# Mutations in a minibinder against a BLUF domain-containing protein

Target, a BLUF domain-containing protein: MKYLVYISTAYRLLNQDELLDILAVSRKNNQRNNLTGMLLYGEGTFIQVLEGDADVLTKTYETIIADQRHKNIIKMAEGDIDTPNFPHWSMGFKSASAKELQELGGFTDPKSLGKNWIAAETSSILGMMKTFADANRMSD

Starting minibinder: SEEEEEKEEKEIYRILTKYFPDPEVARDVFRQLKFIFKWARDNGLDMEQVMKELKRILRQYKKNGKLDDASAEEFLQAFWEFVKEQIEKPKAQ

Predicted complex (target, then binder):
């Protein structure tokens, strides 16, 4: 199976309702396409890792490039993996309601990234996601 | 250290605002550069590939009239020199 990682910039700062809309639509689409990974949003920027079938990733990335909600898309990495780094696709962003959001399914509390990601220091994919969270102070 | 990281971020932003007259564009690029720089510094990422991607993005701003050719080139040179200086620094033990 393959993976890719990209970063991008939202055209403007997004509020929580807009982020929840992205979570809901993306979770359904990625589940349907058998994609795992994680999307993080912080301070007007995104990073996403997607893991799955090569043809599905290619088509999904073309859709991501065409999405008018963000710009300045940079593919940071791509390659082969033997097994997924993520059990399911999820989305993380800072929220005062993080505990309630975890009940919705598909939400990852960014504060958990700094405490539960010891393995990230041994994996470039997990390390890149942790570095993004740290750079945007999402794990504070 | 957290203090050193804040100083590095301030320098990246200072370089951006010197060459980008539109503060919205400068902020957009800054948010990406602070992550890119931190990742490259910590992991030795090949910055030539990242600079190619950055040139592609800057080309869009040049086409929109938001950045002139000389400012884009001077920014890329200044940022590249900053990255090399920081990556070549000895780290404390």
């Amino acid at each position: 199976m393959k993976y890719l990682v990209y970063i991008s910039t939202a055209y403007r700062l997004l509020n929580q309702d807009e982020l929840l809309d992205i979570l809901a639509v993306s979770r359904k689409n990625n589940q349907r396409n058998n994609l795992t990974g994680m999307l993080l949003y912080g301070e007007g920027t995104f990073i996403q890792v997607l893991e799955g079938d090569a043809d599905v990733l290619t088509k999904t990335y073309e859709t991501i490039i065409a999405d008018q909600r963000h710009k300045n898309i940079i593919k940071m990495a791509e390659g082969d993996i033997d097994t997924p780094n993520f059990p399911h696709w999820s989305m993380g962003f800072k929220s005062a309601s993080a505990k309630e959001l975890q009940e919705l399914g598909g939400f990852t509390d960014p504060k958990s990234l700094g405490k539960n990601w010891i393995a990230a220091e041994t994996s470039s994919i997990l390390g890149m996601m942790k570095t993004f969270a740290d750079a945007n102070r999402m794990s504070d | 250290s957290e203090e050193e990281e804040e100083k590095e971020e301030k320098e990246i932003y200072r370089i951006l605002t010197k060459y980008f007259p539109d503060p919205e564009v400068a902020r957009d690029v800054f948010r990406q550069l602070k992550f890119i720089f931190k990742w490259a510094r910590d992991n030795g990422l090949d910055m030539e590939q990242v600079m190619k991607e950055l040139k592609r993005i800057l080309r869009q701003y040049k086409k929109n009239g938001k950045l002139d050719d000389a400012s884009a080139e001077e920014f890329l040179q200044a940022f590249w020199e900053f990255v090399k200086e920081q990556i070549e620094k000895p780290k404390a033990q």

All structures and effects on binding described here were computed with a model, not measured.

## Helix 2 of the binder

Trial 1 introduced Q32H into the parent (the best design so far, here the starting sequence). Binder Gln32 lay against target Ile7 and hydrogen-bonded to Thr9 and the Asn72 backbone. The mutant was predicted to bind worse and was dropped. Histidine kept the backbone bond and added contact with target Ser8 and Ile74, but only rested against Thr9. In this setting, the extra packing may not have made up for the lost hydrogen bond.

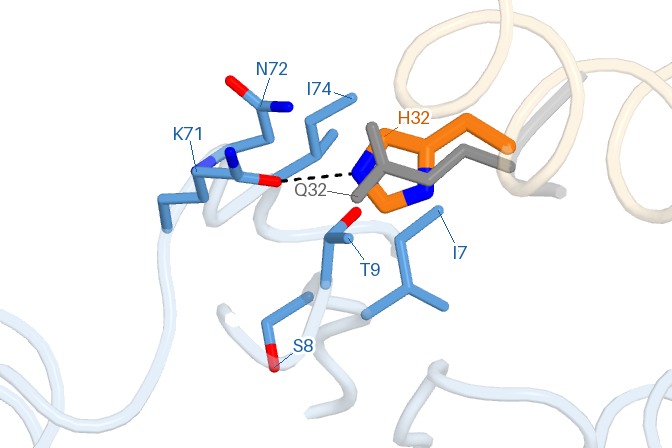
Q32H beside target Ile7, Ser8, Thr9, Lys71, Asn72 and Ile74, with the old side chain gray, the new one orange and target residues blue. Dashes in these pictures mark polar contacts in a single prediction; the text counts only contacts that most of the models share.

Trial 2, F35S, replaced a ring that contacted target Ile7, Ile47, Met76, Met128, Thr131 and Phe132. Computed binding fell sharply, and the parent was retained. The mutant could not be placed reliably on the target, probably because a small polar serine cannot cover this largely hydrophobic patch.

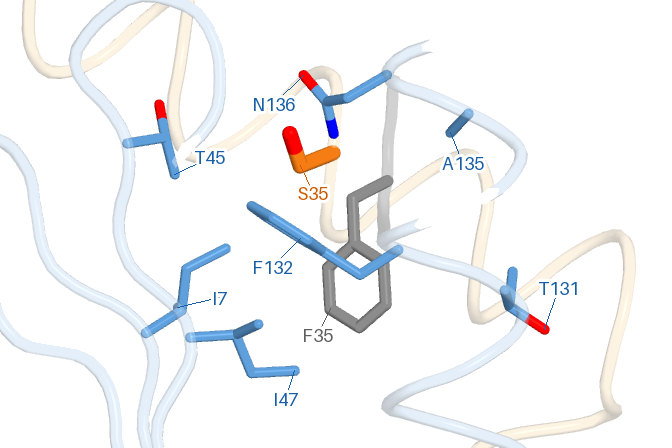
F35S with target Ile7, Thr45, Ile47, Thr131, Phe132, Ala135 and Asn136.

Trial 3 tested W39N, one turn further along, where tryptophan lay across Ser124, Gly127, Met128 and Thr131 of a target helix. Predicted binding improved, and this design became the parent. Asn39 contacted target Met76 and Met128, while binder Gln32, Asn43 and Leu45 gained contact with target Ile74, Gly127 and Met76, respectively. Binder Glu9 and Lys34 lost their salt bridges to target Arg137 and Glu43, and Phe35 lost contact with target Met128. Removing the bulky indole may have let neighboring residues settle closer, outweighing these losses.

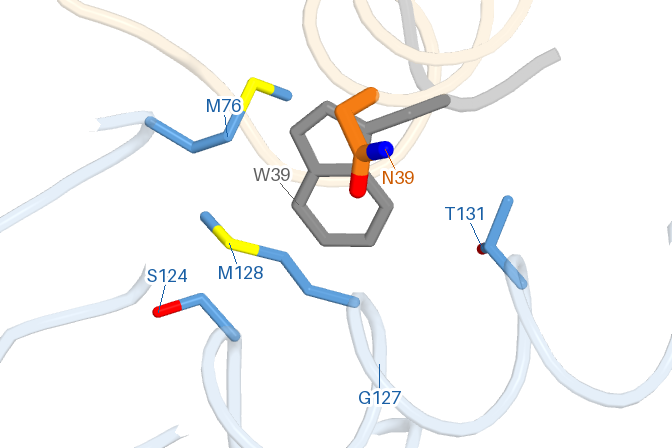
W39N with target Met76, Ser124, Gly127, Met128 and Thr131.

## Helices 1 and 3

Trial 4, E5R, reversed a charge in binder helix 1, at a residue with no persistent target contact. Predicted binding was essentially unchanged, and the mutation was not kept. Arginine also stayed clear of the target, which likely explains why its charge mattered little.

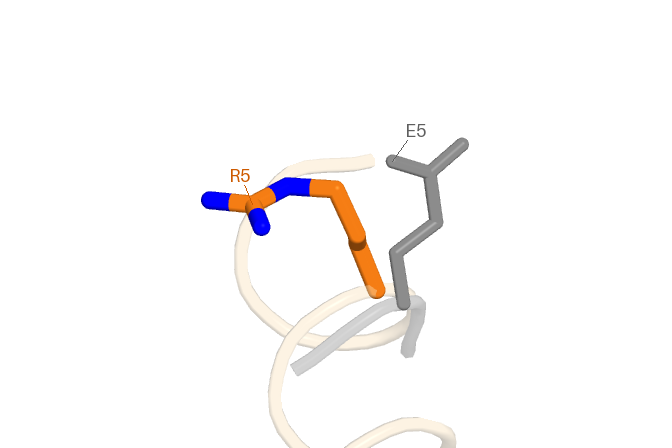
E5R, with no target residue close enough to be drawn.

Trial 5 made E53S in helix 3. The binder's glutamate sat against Ile74 and Lys75 on a target strand and hydrogen-bonded to the Lys75 backbone. Computed binding stayed about level, so the parent remained. Ser53 preserved the Ile74 contact and the hydrogen bond, and binder Asp46 gained a backbone-to-backbone bond with target Met76. A negative charge at position 53 therefore seemed dispensable in this parent.

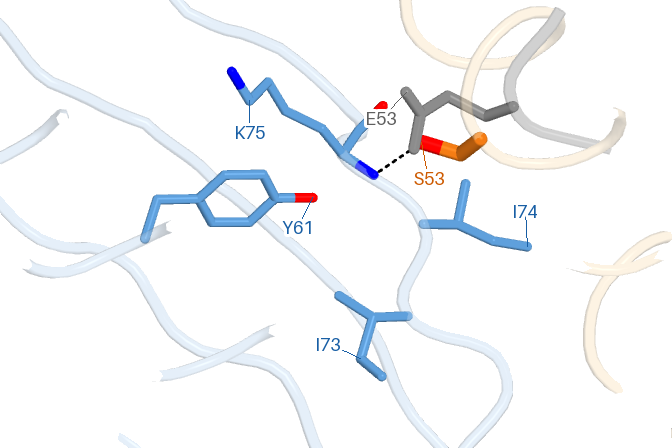
E53S with target Tyr61, Ile73, Ile74 and Lys75.

In trial 6, R56E replaced an arginine that hydrogen-bonded to the same strand at the backbone of Ile73. The mutation was expected to hurt binding and was discarded. Glu56 touched target Ile74 but made no such bond, plausibly because a carboxylate cannot donate a hydrogen bond to a backbone carbonyl. Binder Ile36 and Leu45 also lost target Met76, although Phe35 and Lys38 picked up contacts elsewhere.

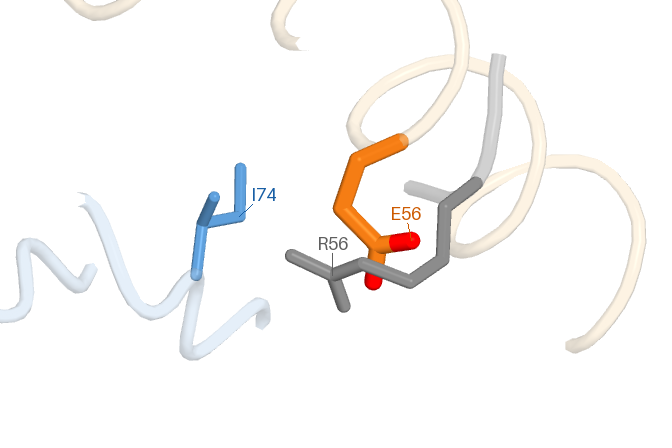
R56E beside target Ile74, with the old binder laid onto the new pose.

## The contact face of helices 2 and 3

Trial 7 tested N39L at the asparagine that contacted target Met76 and Met128. Computed binding went down, and Asn39 stayed. Leucine kept those contacts and reached target Ile47 and Thr131 as well, but binder Glu53 lost its bond to the target's Lys75 backbone. Together with the tryptophan result, this suggested that larger nonpolar side chains here disturb the overall fit even as they add local packing.

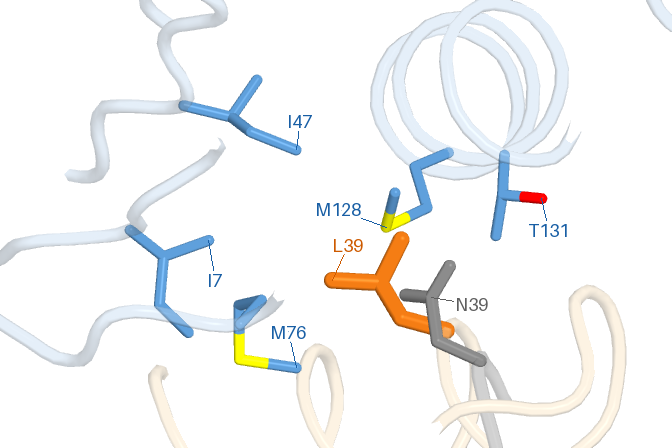
N39L with target Ile7, Ile47, Met76, Met128 and Thr131.

Trial 8 combined I36L+Y61T. Binder Ile36 rested on target Met76, while Tyr61 both packed against and hydrogen-bonded to target Asn72. The pair was predicted to bind far worse and was rejected. No dependable binding arrangement emerged. Threonine was probably too short to reach Asn72, and leucine may have fitted differently against Met76, but their effects could not be separated.

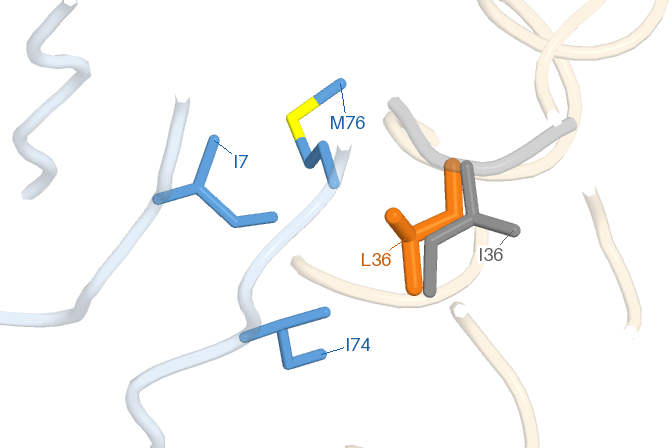
I36L with target Ile7, Ile74 and Met76.

Trial 9, K38D+L54N, changed a lysine that grazed target Thr131 and Ala135 and a leucine that grazed Ile74. Predicted binding was greatly reduced, and neither mutation was kept. Asp38 remained at the margin and Asn54 made no lasting contact. Binder Asp42 and Arg56 gained hydrogen bonds, but Leu45 lost target Met76, and Glu53 lost both Ile74 and the Lys75 backbone. A polar residue at 54 may have unsettled the binder's own helix packing, though the charge reversal at 38 could also have contributed.

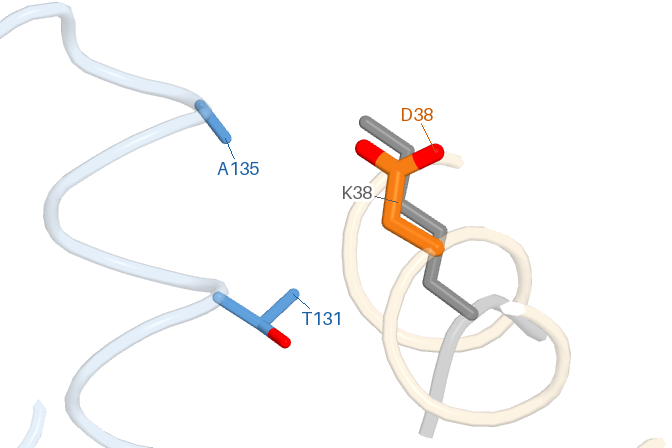
K38D with target Thr131 and Ala135.

Trial 10 paired L54F+Y61L, altering the same light contact with target Ile74 and the tyrosine bonded to Asn72. Computed binding dropped steeply, leaving the parent in place. Phe54 only brushed Ile74, Leu61 had no stable target contact, and binder Glu53 again lost its backbone bond. Removal of the tyrosine's hydroxyl was a plausible cause, but so was crowding by the new ring at 54.

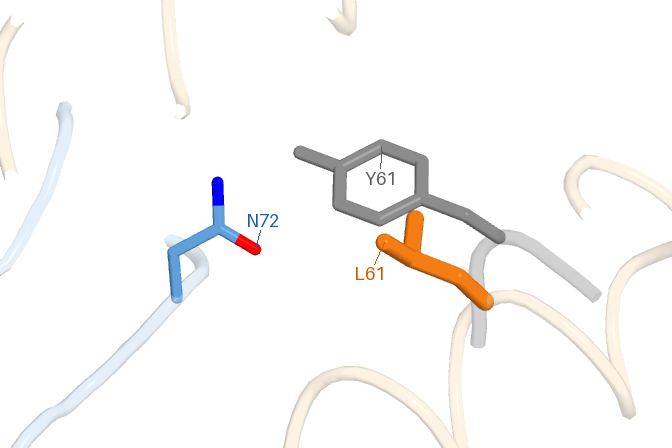
Y61L beside target Asn72.

Trial 11 introduced F35L+E53K. In this parent, Phe35 contacted target Ile7 and Phe132, and Glu53 contacted Ile74 and Lys75, bonding to the latter's backbone. The combination was expected to hurt binding severely and was set aside. The model found no convincing placement for the binder. Leucine may have filled the hydrophobic patch poorly, or lysine may have been ill suited beside target Lys75; the trial did not distinguish between them.

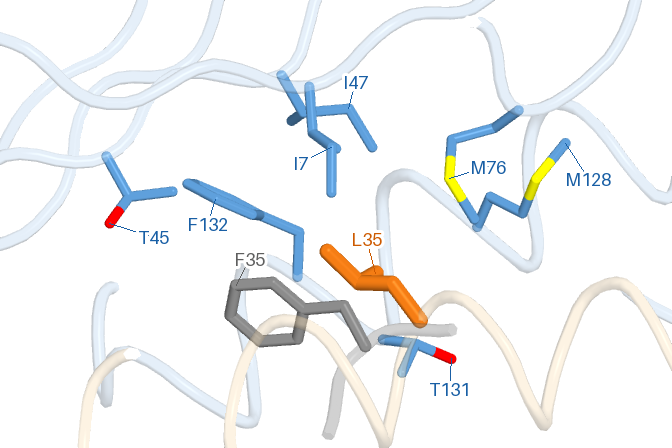
F35L with target Ile7, Thr45, Ile47, Met76, Met128, Thr131 and Phe132.

## Helix 2 against the target's helix and sheet

Trial 12, N43Q, lengthened a binder side chain at the end of helix 2 that lay against target Gly127 and Met128. Predicted binding hardly moved, and the parent was retained. Gln43 contacted target Ser124 instead. Binder Arg31 gained a hydrogen bond to target Asn136 and Phe35 regained Met128, while Gln32 lost Ile74. The longer amide appeared to trade one set of contacts for a comparable one.

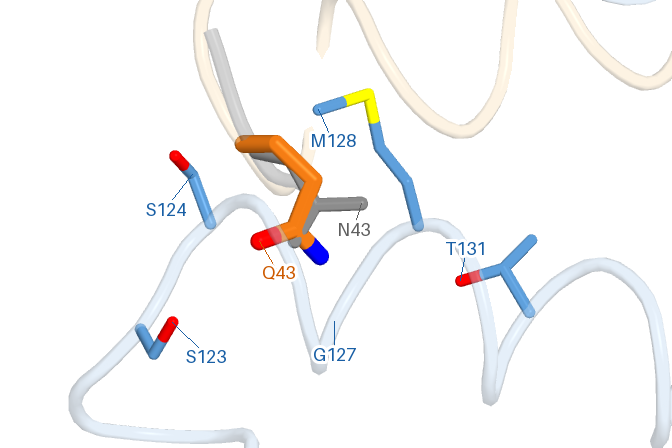
N43Q with target Ser123, Ser124, Gly127, Met128 and Thr131.

Trial 13 made N43T at the same asparagine, facing target Gly127 and Met128. This mutant was predicted to bind worse and was not adopted. Threonine touched only Gly127. Its short, branched side chain may have lacked the reach of either amide.

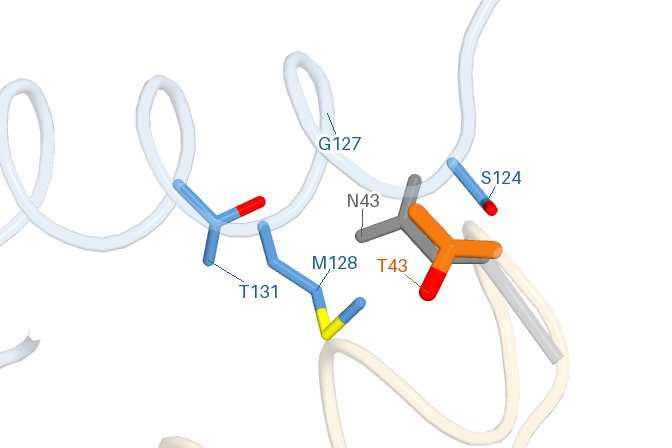
N43T with target Ser124, Gly127, Met128 and Thr131.

Trial 14 combined Q32H+F35I. Binder Gln32 now contacted target Ile7, Asn72 and Ile74 and bonded to the Asn72 backbone, while Phe35 sat on Ile7 and Phe132. Computed binding went up, and both mutations joined W39N in a new parent. His32 kept the glutamine's contacts and added Ser8 and Thr9, this time with a hydrogen bond to Thr9. Ile35 kept Ile7 and Phe132 and reached target Met76, which binder Ile36 no longer touched.

Since Q32H had reduced predicted binding in the starting design, its effect may have depended on its neighbors, with smaller residues at 35 and 39 letting the imidazole seat better. F35I was not tested alone, so the gain could be assigned only to the pair.

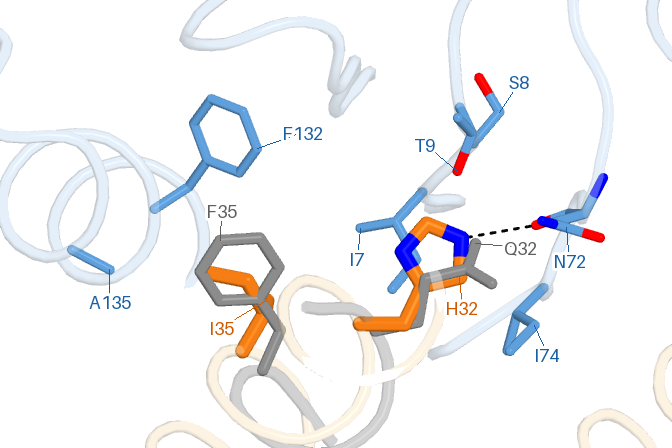
Q32H+F35I with target Ile7, Ser8, Thr9, Asn72, Ile74, Phe132 and Ala135.

Trial 15 tested E5R+N43L. Binder Glu5 still lay away from the target, whereas Asn43 now rested on target Gly127 and hydrogen-bonded to its backbone and to Thr131. Predicted binding was much reduced, and the pair was dropped. Arg5 formed no regular contact, and Leu43 lay against Gly127 and Met128 without hydrogen bonds. Binder His32 also lost its bond to target Thr9, and Leu45 lost Met128. Because E5R had been neutral in an earlier parent, removal of the amide at 43 was the likelier cause.

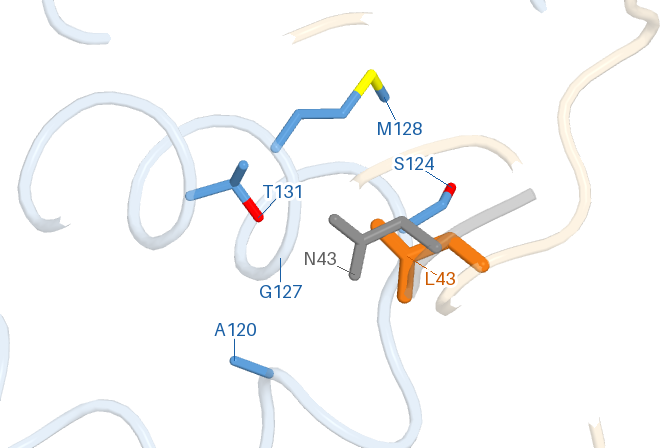
N43L with target Ala120, Ser124, Gly127, Met128 and Thr131.

## Peripheral charges and the target strand

Trial 16, E2K+K62R, changed residues in binder helices 1 and 3, neither in sustained contact with the target. The mutant was predicted to bind far worse, and the parent stood. Arg62 stayed out of contact, but Lys2 came close to the like charge of target Arg137. Binder Glu53 and Arg56 lost their bonds to the target strand, while Asp42 gained one to Thr131. Repulsion may have contributed, although neither mutation was isolated and the contacts did not fully explain so large a change.

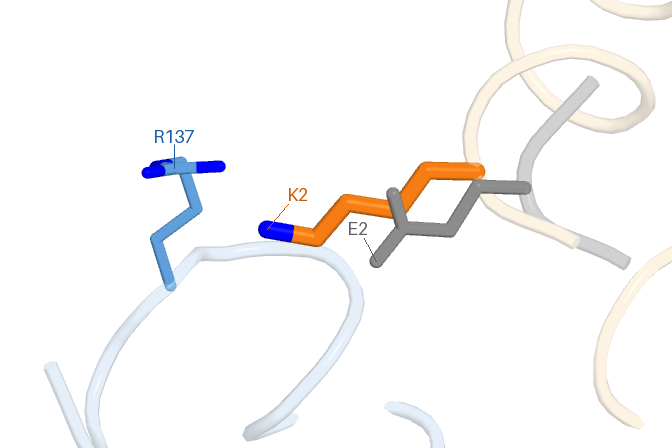
E2K near target Arg137.

Trial 17 examined E53K alone, replacing the glutamate that contacted target Ile74 and bonded to the Lys75 backbone. Computed binding went down markedly, so Glu53 was kept. Lys53 bonded to the backbone of target Met76 instead, and the binder shifted. Binder Asp28 lost its salt bridge to target Lys71, and His32 lost its Ser8 contact and Thr9 bond. The long, positive side chain may have favored a position along the strand that the rest of the interface could not accommodate.

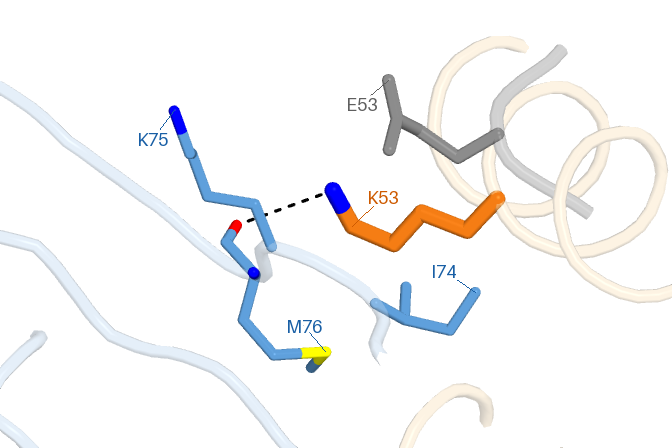
E53K with target Ile74, Lys75 and Met76, the old binder laid onto the new pose.

Trial 18, E53D, shortened the same link to target Ile74 and Lys75 while preserving its charge. Predicted binding was again greatly reduced, and the mutation was discarded. The bound arrangement could not be modelled with confidence. Length alone was an unlikely explanation, since serine had been tolerated in an earlier parent. A carboxylate held so near the helix may have been unable to meet the target's backbone favorably, but no reliable contacts were available to confirm this.

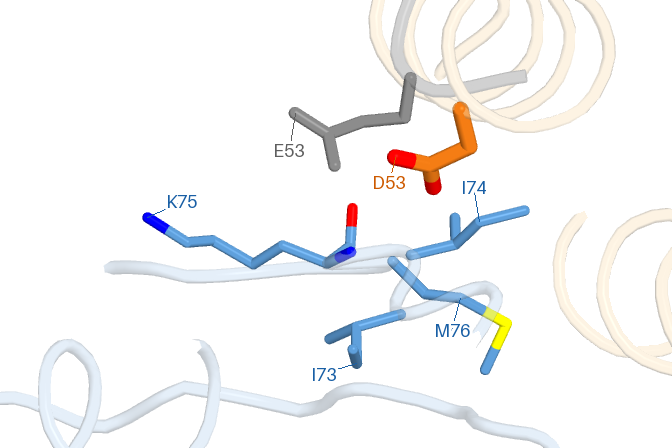
E53D with target Ile73, Ile74, Lys75 and Met76, the variant laid onto the earlier design's pose.

## Helix 1 and the hydrophobic patch

Trial 19 made E5R+I35F, changing the noncontacting Glu5 and the isoleucine that sat on target Ile7, Met76 and Phe132. The pair was expected to hurt binding and was not carried forward. Arg5 remained away from the target. Phe35 kept the isoleucine's contacts and added target Ile47 and Thr131, and binder Ile36 regained Met76, but His32 lost its packing against target Thr9. Given the earlier neutrality of E5R, this suggested that isoleucine suited His32 better than the larger ring did.

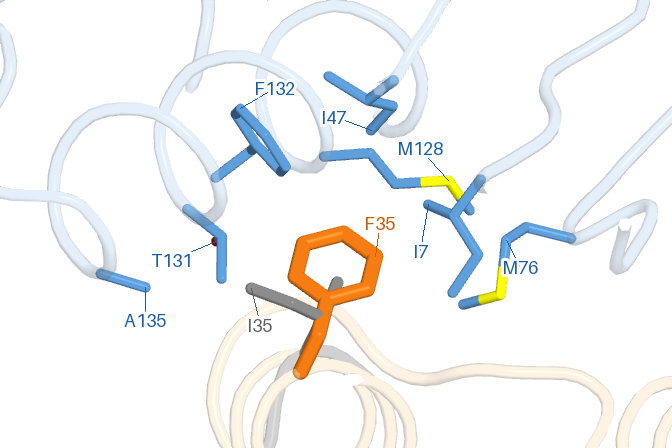
I35F with target Ile7, Ile47, Met76, Met128, Thr131, Phe132 and Ala135.

## The resulting design and the target's preferences

The best design came from trial 14 and carried Q32H+F35I+W39N. It was predicted to bind far better than the starting minibinder, with a confidently modelled interface.

Final minibinder: SEEEEEKEEKEIYRILTKYFPDPEVARDVFRHLKIIFKNARDNGLDMEQVMKELKRILRQYKKNGKLDDASAEEFLQAFWEFVKEQIEKPKAQ

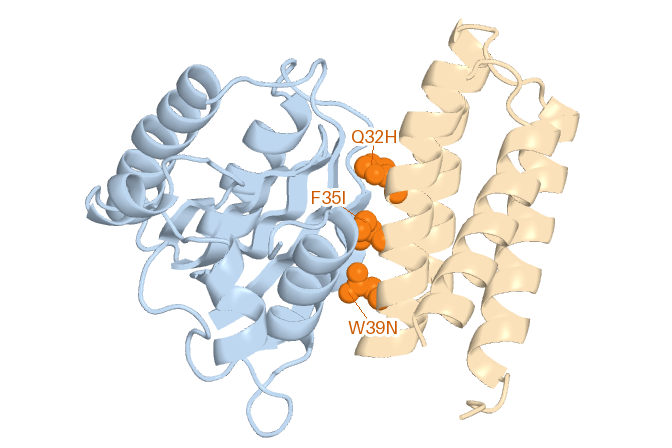
The whole final complex, with the target pale blue, the binder pale orange and side chains that differ from the start as orange spheres.

On binder helix 2, the predictions favored a hydrophobic residue at 35 against target Ile7, Met76 and Phe132. Isoleucine worked best there in combination with His32, which hydrogen-bonded to target Thr9 and the Asn72 backbone. Facing the target helix at Gly127, Met128 and Thr131, they favored a small polar asparagine at 39 and an amide at 43. Binder Asp28 and Arg31 added a salt bridge to target Lys71 and a bond to the Glu43 backbone, while Leu45 and Val50 covered target Met76, though none of these binder positions was varied.

On helix 3, the predictions favored side chains that hydrogen-bond to the target from Asn72 to Lys75, around the packing of binder Ile57 on target Ile74. These were glutamate at 53 (or serine, in an earlier parent), arginine at 56 and probably tyrosine at 61, which was changed only in pairs.

The predictions disfavored serine at 35, tryptophan or leucine at 39, threonine and probably leucine at 43, lysine or aspartate at 53, and glutamate at 56. Paired mutations also gave weaker grounds for leaving binder Leu54 alone and keeping positive charge away from target Arg137. Overall, predicted binding favored moderately sized side chains that preserved the surrounding hydrogen bonds over larger ones that simply touched more of the target.